# An antibody Fv against a DUF4878 protein, side chain by side chain

The starting design is an antibody Fv that sits against a largely helical face of its target, a DUF4878 domain-containing protein from Bacteroidota. Every structure here is modelled, and every verdict on binding is a prediction drawn from that model, not a measurement.

Target sequence: MKKTGFFALCILIMAASCSRQQNPTGIARDFLQAFFSSDYQQAREYAAPELFEILDQTQAILDSLEEVEYEEVKSYLSAINITVEDPEEVTKDTVRLRYRVEFSRLPEPGESTLSLRKIKGTWKVYALD

Starting design: VH: QVQLQESGPGLVKPSETLSLTCTVSGFSVSGAFWHWVRQAPGKGLEWLGVIQLFGITFYNTPFTSRLTISVDTSKNQFSLKLSSVTAADTAVYYCARRNKDGIQHWGQGTLVTVSS VL: EIVLTQSPDFQSVTPKEKVTITCRASQSVSNRLHWYQQKPDQSPKLLIKHASTLLSGIPSRFSGSGSGTDFTLTINSLEAEDAATYYCQQASGLTKTFGQGTKLEIK

Modelled complex:
Amino acid sequence: MKKTGFFALCILIMAASCSRQQNPTGIARDFLQAFFSSDYQQAREYAAPELFEILDQTQAILDSLEEVEYEEVKSYLSAINITVEDPEEVTKDTVRLRYRVEFSRLPEPGESTLSLRKIKGTWKVYALD
Amino acid sequence: QVQLQESGPGLVKPSETLSLTCTVSGFSVSGAFWHWVRQAPGKGLEWLGVIQLFGITFYNTPFTSRLTISVDTSKNQFSLKLSSVTAADTAVYYCARRNKDGIQHWGQGTLVTVSS
Amino acid sequence: EIVLTQSPDFQSVTPKEKVTITCRASQSVSNRLHWYQQKPDQSPKLLIKHASTLLSGIPSRFSGSGSGTDFTLTINSLEAEDAATYYCQQASGLTKTFGQGTKLEIK
Repeated sequence: MKKTGFFALCILIMAASCSRQQNPTGIARDFLQAFFSSDYQQAREYAAPELFEILDQTQAILDSLEEVEYEEVKSYLSAINITVEDPEEVTKDTVRLRYRVEFSRLPEPGESTLSLRKIKGTWKVYALD
Repeated sequence: QVQLQESGPGLVKPSETLSLTCTVSGFSVSGAFWHWVRQAPGKGLEWLGVIQLFGITFYNTPFTSRLTISVDTSKNQFSLKLSSVTAADTAVYYCARRNKDGIQHWGQGTLVTVSS
Repeated sequence: EIVLTQSPDFQSVTPKEKVTITCRASQSVSNRLHWYQQKPDQSPKLLIKHASTLLSGIPSRFSGSGSGTDFTLTINSLEAEDAATYYCQQASGLTKTFGQGTKLEIK
């Protein structure tokens, strides 16, 4: 292993990761990207336990689809553009954000709100409105 | 457990739009595949369409020009609109949820009569 | 569109007898064929998924077989409560279709 180059690269990657985890906007964007790409396993990494049942059950439905049905669903999700507005503080440990998601193959963008709460120093998504 | 309930007018005039709502409890409307199926009196089941992830819809071929299925996440509901109805659209309308096994949780159905 | 044709349309049956209902698809649906039971004035109930997989809570007297275009639902020892209409349903593509139904009545 290249120890000198490895340490420098790890520090830069860790700094970006720590900044993102302490930034609810960054967590929200990462969650929304995974969620609207139907990558519910990845979305789960940014989610609070309140969302686990929905994410897990929706993943099970996707796993049950035939290949042609699955590929057609995924074809609608292949190009995603997500815009997240500035967070509105609800409490010290709870924020709400408005977002807009655009799919290249769907006629209208989705707009709604996302709620995050801080759990053990890390922001997690706990509700989609 | 998941429960579904259809609601809407029981009588619709020819050429107007039939509009029904399915209220979902025990599960988020955002997280599953939601179907409409109908059954004309004395006849068999007819699949109308599905709304799935993110508003993606597939409709049975005869209905593609007349049918709209939509979701209202704030009320935890999904809806059916069928335009330009005739007496042939008289039926019991069911809403239903697909899970990993198939189309399983069904509402009790609501009769809609198309008549002058 | 995939058309499912059931046979027979109607059958009057005696309790304890074996009942066989067939479903033929206009093109192959592989094993993506499900069976539903609908009792009078009730919503449909899924009995069998993927041609032969019995759902939890469904009595073992029900069984399904077939693949491709020809499918069979069997009730090995009919009970009075099995008087109902039975539908096959294909799920091999983006749209779904039901068979026209087979009504079973008790003699």

Numbering runs sequentially along each chain, and antibody residues are marked heavy or light.

CDR-H2 meets the target's hydrophobic surface. Heavy Phe54 nestles among target Phe35, Phe36, Leu77 and Phe103, with heavy Leu53, Ile56 and Phe58 making contact nearby. CDR-H1 lies along the target from Ile54 to Leu65. At an acidic stretch, light Arg32 pairs with target Glu66, while heavy Arg98 and light Lys96 pair with target Glu69.

Each mutant is built on and compared with the template, the best design so far.

## Around target Gln57 and Glu66

What happens with asparagine in place of heavy Arg97, lysine in place of light Arg32 and threonine in place of light Ser92?

Result: Predicted affinity is lower, and the starting design remains the template. The shorter heavy Asn97 loses arginine's hydrogen bond to target Gln57. Light Lys32 preserves the salt bridge to target Glu66, while light Thr92 gives up faint contact with target Glu66 and Val68. The missing hydrogen bond is a plausible cause, though this mutant alone cannot separate the mutations.

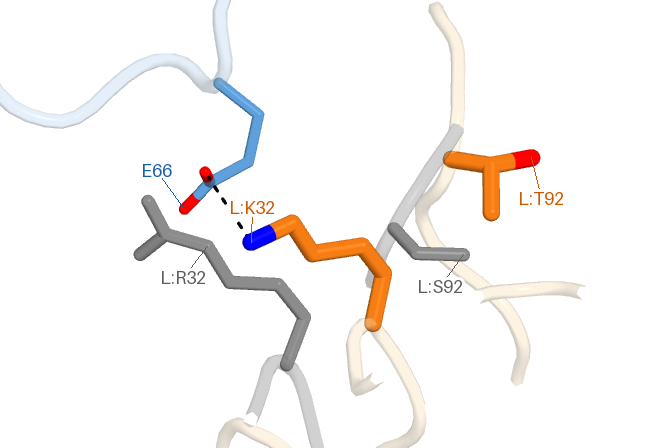
Lysine in place of light Arg32 and threonine in place of light Ser92 near target Glu66, with old side chains gray, new ones orange and the target blue. In every panel, a dashed line is a polar contact in that particular model; the text counts only contacts that most of the models share.

What about tyrosine in place of light Arg32, on its own?

Result: Predicted affinity is about the same, so the template stands. The ring lies against target Glu66 and Val68 but cannot form a salt bridge. The pose shifts: light His50 and the light Leu94 backbone gain hydrogen bonds to target Glu66 and Glu72 respectively, while the heavy Gly31 backbone loses its bond to target Thr58. Gains and losses appear to cancel.

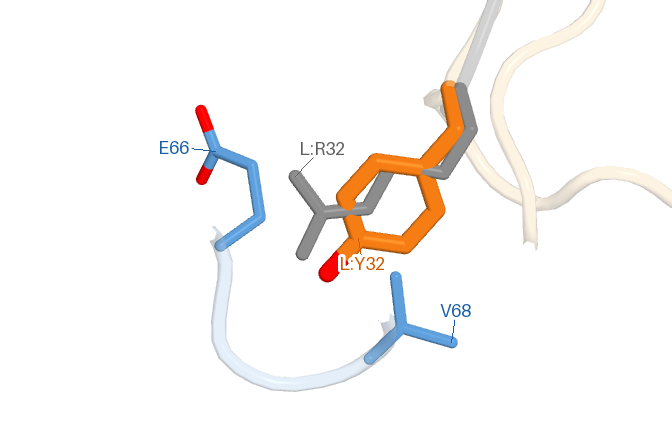
Tyrosine in place of light Arg32 beside target Glu66 and Val68, with the old binder laid onto the new pose.

## Across the heavy-chain loops

How does the design respond to proline in place of heavy Ala32, leucine in place of heavy Ile56 and lysine in place of heavy Asp101?

Result: Predicted affinity is far lower, and the mutant is dropped. In the template, heavy Ala32 grazes target Ile61, heavy Ile56 rests on target Tyr76, and heavy Asp101 has no lasting contact. The mutant cannot be placed reliably on the target, so contacts cannot tell us whether the stiffer backbone, altered branching or reversed charge is responsible.

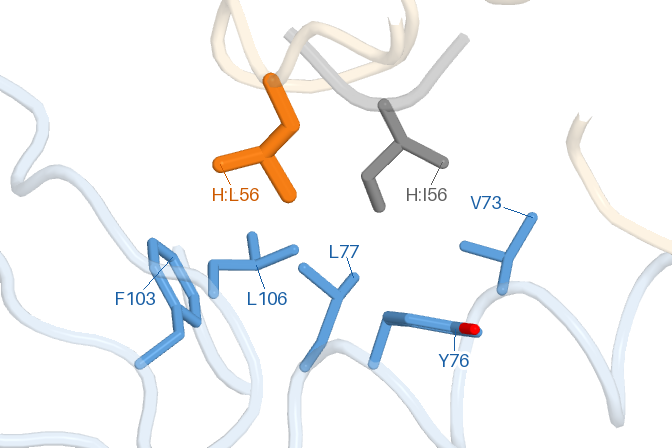
Leucine in place of heavy Ile56, with target Val73, Tyr76, Leu77, Phe103 and Leu106.

What does one added hydroxyl do, with tyrosine in place of heavy Phe54?

Result: It lowers predicted affinity, and phenylalanine stays. No trustworthy pose emerges for the mutant. The original ring is surrounded by target Phe35, Phe36, Leu77 and Phe103, where a hydroxyl would probably shed its water without finding a hydrogen-bond partner.

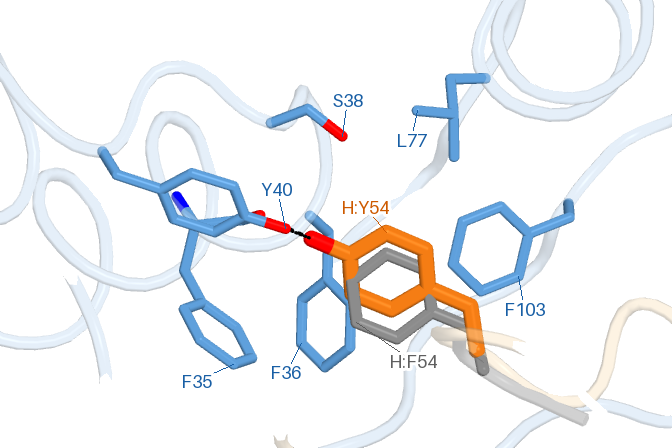
Tyrosine in place of heavy Phe54, with target Phe35, Phe36, Ser38, Tyr40, Leu77 and Phe103.

Does a negative charge matter in CDR-H3, with aspartate in place of heavy Asn99?

Result: Predicted affinity is essentially unchanged, and the template is kept. Asparagine only brushes target Ile61, and aspartate brushes target Ile61 and Ser64. The position seems too lightly engaged for this charge to count.

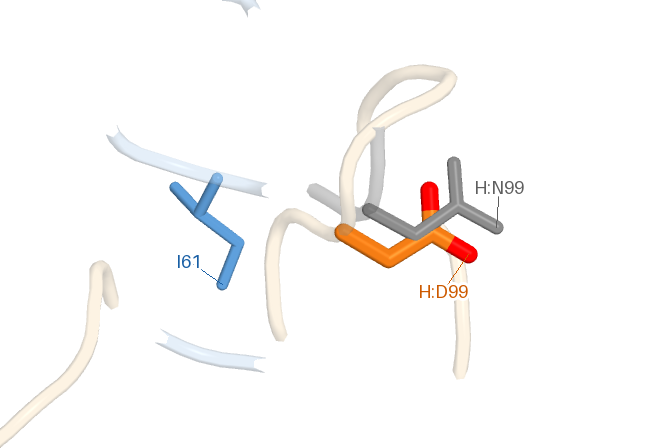
Aspartate in place of heavy Asn99, near target Ile61.

And if one positive side chain replaces another, with lysine in place of heavy Arg98?

Result: This mutant has lower predicted affinity, so arginine remains. Arginine hydrogen-bonds to target Ser64 and forms a salt bridge with target Glu69, whereas lysine merely skims that serine. The hydrogen bonds from heavy Gly31 to target Thr58 and heavy Arg97 to target Gln57 also disappear. Arginine's longer reach and broad guanidinium group likely supply something that charge alone does not.

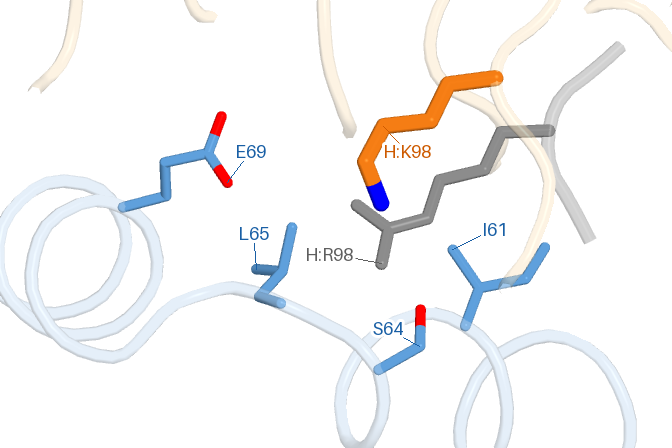
Lysine in place of heavy Arg98, with target Ile61, Ser64, Leu65 and Glu69.

## CDR-H1 and the light-chain edge

What follows from threonine in place of heavy Phe27, together with lysine in place of light Arg32 and threonine in place of light Ser92?

Result: Predicted affinity is higher, and all three mutations enter the template. Heavy Thr27 only grazes target Gln57, where phenylalanine made fuller contact. Light Lys32 keeps the salt bridge to target Glu66, light His50 adds a hydrogen bond to the same glutamate, and light Thr92 just reaches target Val68. The first mutant shares these light mutations, so the heavy mutations account for the difference between the two. Whether the light pair helps by itself is untested.

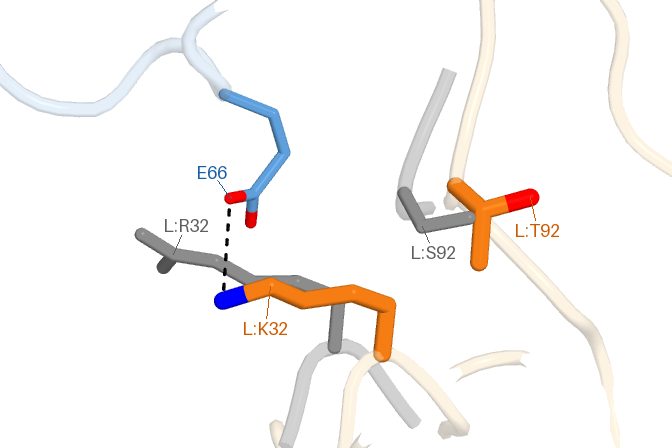
Lysine in place of light Arg32 and threonine in place of light Ser92, beside target Glu66.

What comes of proline in place of heavy Phe33?

Result: Predicted affinity rises, and heavy Pro33 is carried forward. Phenylalanine touches target Ile61 and Leu65, while proline keeps only the isoleucine. Elsewhere, heavy Gln52 and Phe58 now press against target Val73, and heavy Phe58 also meets target Glu69. There are losses too, including the heavy Gly31 hydrogen bond and the heavy Arg98 salt bridge. Perhaps the compact, rigid residue lets CDR-H2 settle closer, outweighing them.

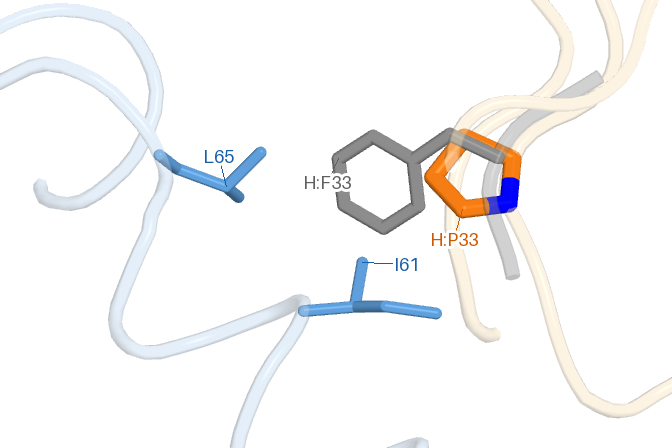
Proline in place of heavy Phe33, with target Ile61 and Leu65.

## CDR-H2 and the surface beneath it

How does a mutant fare with tryptophan in place of heavy Ile56, leucine in place of heavy Phe58 and serine in place of light Ala91?

Result: Its predicted affinity is lower, and none of the three is kept. Heavy Trp56 retains target Val73 and Tyr76 and extends to Leu106, and light Ser91 hydrogen-bonds to target Glu66. However, heavy Leu58 loses the ring's contacts with target Glu69, Glu72 and Val73, and heavy Gln52 and Leu53 lose some packing. The added contacts apparently fail to cover those losses.

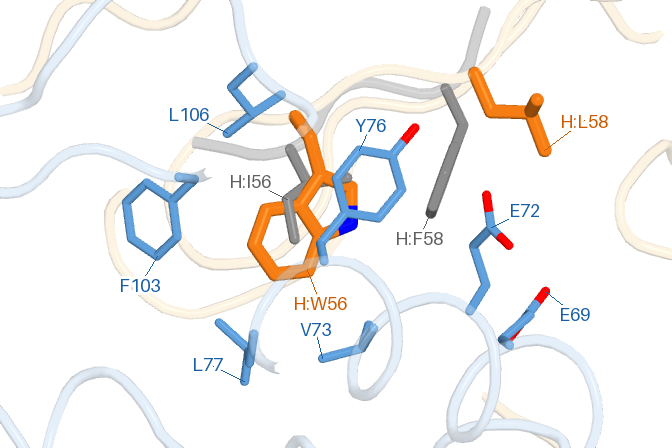
Tryptophan in place of heavy Ile56 and leucine in place of heavy Phe58, with target residues including Glu69, Glu72, Val73, Tyr76 and Leu106.

What if an aliphatic side chain replaces a ring, with leucine in place of heavy Phe54?

Result: Predicted affinity is much lower, and the template holds. Leucine still meets target Phe36, Leu77 and Phe103 but misses Phe35. Heavy Pro33 leaves target Ile61, and heavy Gln52 and Phe58 let go of target Glu69, although CDR-H3 gains contacts with target Ser64 and Glu66. Taken with the tyrosine mutant, this suggests a pocket suited to a full aromatic ring with no polar tip.

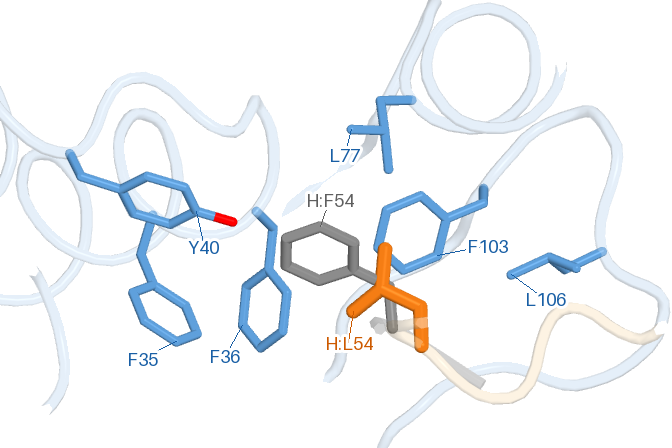
Leucine in place of heavy Phe54, among target Phe35, Phe36, Tyr40, Leu77, Phe103 and Leu106.

What does leucine in place of heavy Phe58 do alone?

Result: Predicted affinity comes out lower, so this phenylalanine stays too. The ring spans target Glu69, Glu72 and Val73, but leucine reaches only Glu72, and heavy Gln52 loses its hydrogen bond to target Glu69. A flat ring probably covers the valine and the glutamates' carbon stems better. This mutation may also explain some of the decline in the mutant carrying heavy Trp56.

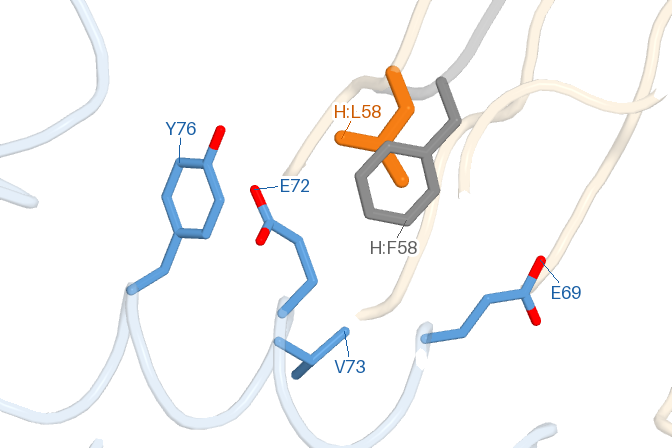
Leucine in place of heavy Phe58, with target Glu69, Glu72, Val73 and Tyr76.

Close to the target's glutamates, what is the effect of lysine in place of heavy Gln52?

Result: Predicted affinity falls sharply, and lysine is not retained. Glutamine hydrogen-bonds to target Glu69 and leans on Val73. Lysine only skims target Glu69, Glu72 and Val73, forming no salt bridge. The pose shifts, and heavy Pro33 and Phe58 lose contacts while CDR-H3 gains some. Nearby opposite charges seem to be of little use when the geometry prevents pairing.

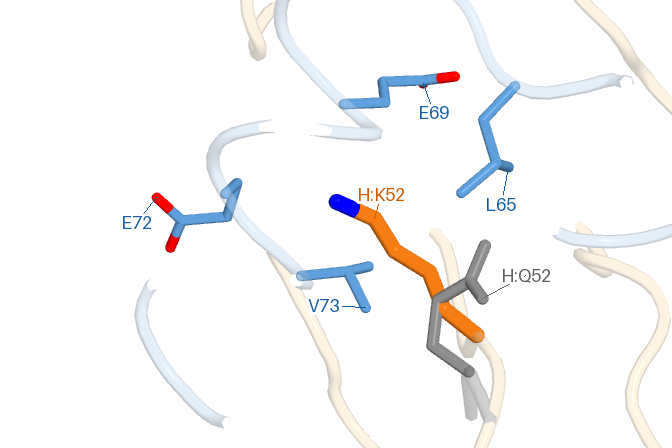
Lysine in place of heavy Gln52, with target Leu65, Glu69, Glu72 and Val73.

How does the loop take proline in place of heavy Ile56?

Result: Far lower predicted affinity leaves the template as it is. Isoleucine lies against target Val73 and Tyr76, and the mutant gives no dependable pose to compare. Proline restricts the backbone and removes an amide hydrogen, so it may distort the loop that presents heavy Phe54 and Phe58.

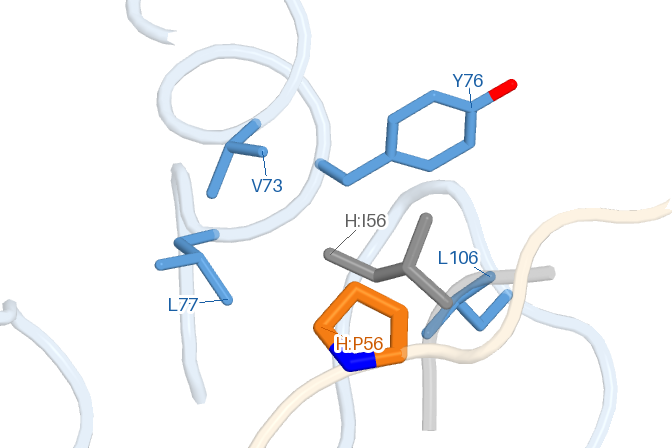
Proline in place of heavy Ile56, with target Val73, Tyr76, Leu77 and Leu106.

What about valine in place of heavy Gln52?

Result: Predicted affinity is higher, and this mutant becomes the template. Valine trades glutamine's contacts with target Glu69 and Val73 for packing against Leu65. Heavy Arg98 regains its salt bridge to target Glu69 while releasing Ser64 and Leu65, and heavy Leu53 leaves target Thr58. A small nonpolar side chain plausibly suits the leucine and frees the glutamate for arginine.

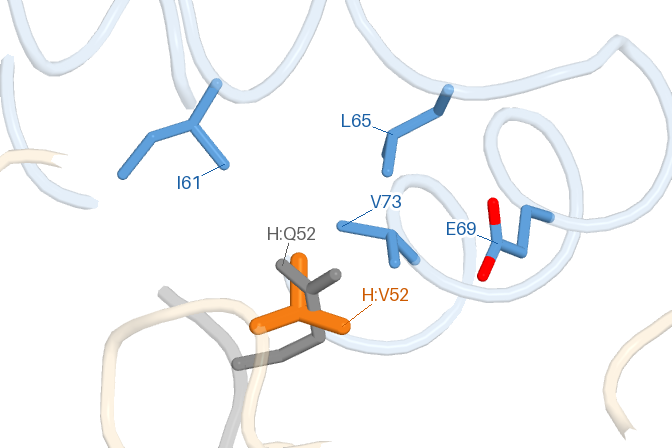
Valine in place of heavy Gln52, with target Ile61, Leu65, Glu69 and Val73.

## CDR-H2 with its neighbouring loops

What happens with glutamine in place of heavy Gly31, isoleucine in place of heavy Leu53 and leucine in place of heavy Phe54?

Result: Predicted affinity is far lower, and the mutant is set aside. Heavy Gln31 settles against target Gln57, and heavy Ile53 adds target Thr58 and Ile61 to the existing contact with Leu62. Yet heavy Leu54 loses target Leu77 and Phe103, and heavy Ile56 moves from target Tyr76 to Phe103. Heavy Leu54 is the likeliest cause, since it is costly by itself in an earlier template.

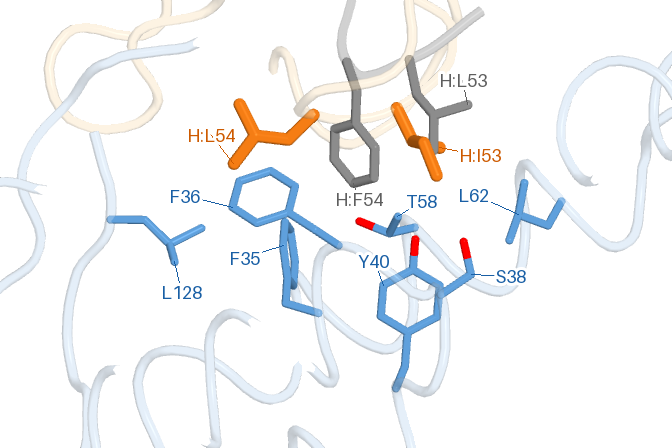
Leucine in place of heavy Phe54 and isoleucine in place of heavy Leu53, with target residues including Phe35, Phe36, Thr58 and Leu62.

Where do glycine in place of heavy Ala32, glycine in place of heavy Ile56 and isoleucine in place of light Gly93 lead?

Result: They give much lower predicted affinity and are not kept. Heavy Gly32 grazes target Ile61 as alanine does, and light Ile93 makes firmer contact with target Val68. Heavy Gly56 gives up the packing against target Val73 and Tyr76, leaving only glancing contacts. That loss and the flexibility of the glycines are reasonable suspects, though neither is isolated.

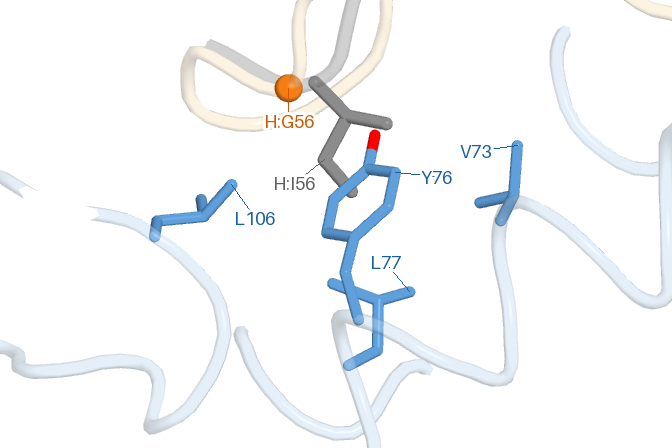
Glycine in place of heavy Ile56, with target Val73, Tyr76, Leu77 and Leu106.

What is the effect of threonine in place of heavy Ser28, tryptophan in place of heavy Val52 and isoleucine in place of heavy Phe58?

Result: Predicted affinity is lower, and the template is unchanged. Heavy Thr28 meets target Ile54, and heavy Trp52 spreads over target Ile61, Leu65 and Val73, but heavy Ile58 scarcely reaches target Glu72. The pose shifts, taking heavy Leu53 off target Leu62 and heavy Phe54 off target Phe35 and Leu77. The bulky indole may prop the loop away, although losing the heavy Phe58 ring could also account for the decline.

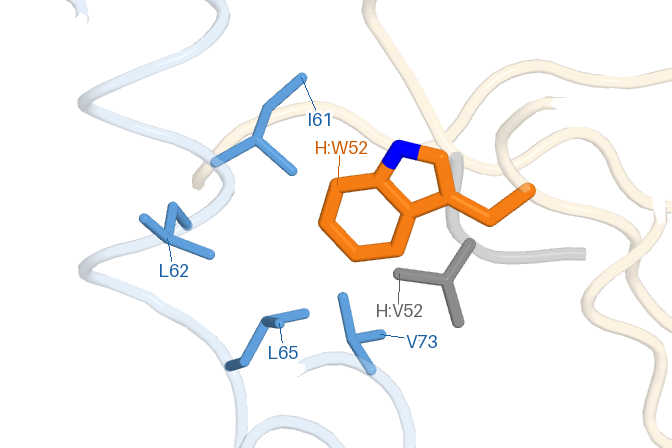
Tryptophan in place of heavy Val52, with target Ile61, Leu62, Leu65 and Val73.

## The whole interface

Which design ranks highest? It is the template carrying heavy Thr27, Pro33 and Val52 with light Lys32 and Thr92. Its predicted affinity is far higher than the starting design's, and its interface is modelled with confidence.

Final design: VH: QVQLQESGPGLVKPSETLSLTCTVSGTSVSGAPWHWVRQAPGKGLEWLGVIVLFGITFYNTPFTSRLTISVDTSKNQFSLKLSSVTAADTAVYYCARRNKDGIQHWGQGTLVTVSS VL: EIVLTQSPDFQSVTPKEKVTITCRASQSVSNKLHWYQQKPDQSPKLLIKHASTLLSGIPSRFSGSGSGTDFTLTINSLEAEDAATYYCQQATGLTKTFGQGTKLEIK

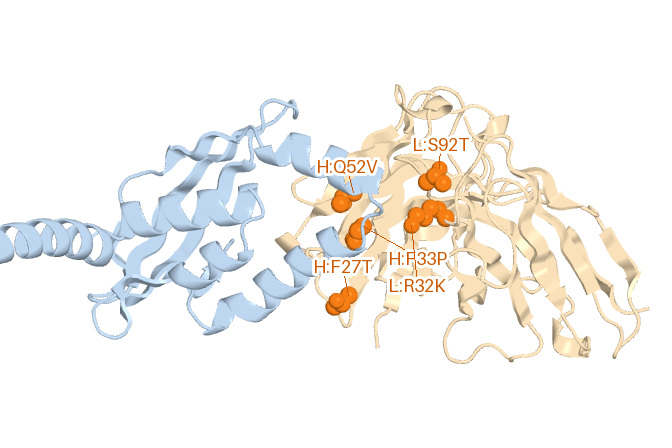
The whole final complex, with the target pale blue, the binder pale orange and the side chains that differ from the start as orange spheres.

What, then, does this target want from a binder? The predictions favor a hydrophobic CDR-H2 of closely matched shape. Heavy Phe54 fills the pocket formed by target Phe35, Phe36, Leu77 and Phe103. Heavy Ile56 covers target Val73 and Tyr76, and heavy Phe58 lays a ring across target Glu72 and Val73. Compact nonpolar residues are favored alongside them, with heavy Pro33 on target Ile61 and heavy Val52 on target Leu65, while heavy Leu53 meets target Leu62.

At the acidic stretch, the predictions favor well-placed polar partners. Heavy Arg98, preferred over lysine, joins light Lys96 at target Glu69. Light Lys32 and His50 engage target Glu66, though tyrosine's showing at light position 32 suggests that this salt bridge is replaceable.

The predictions argue against tyrosine or leucine at heavy position 54, leucine at heavy 58, lysine at heavy 52, and proline or probably glycine at heavy 56. In these models, extra contacts elsewhere do not make up for a poorly seated CDR-H2.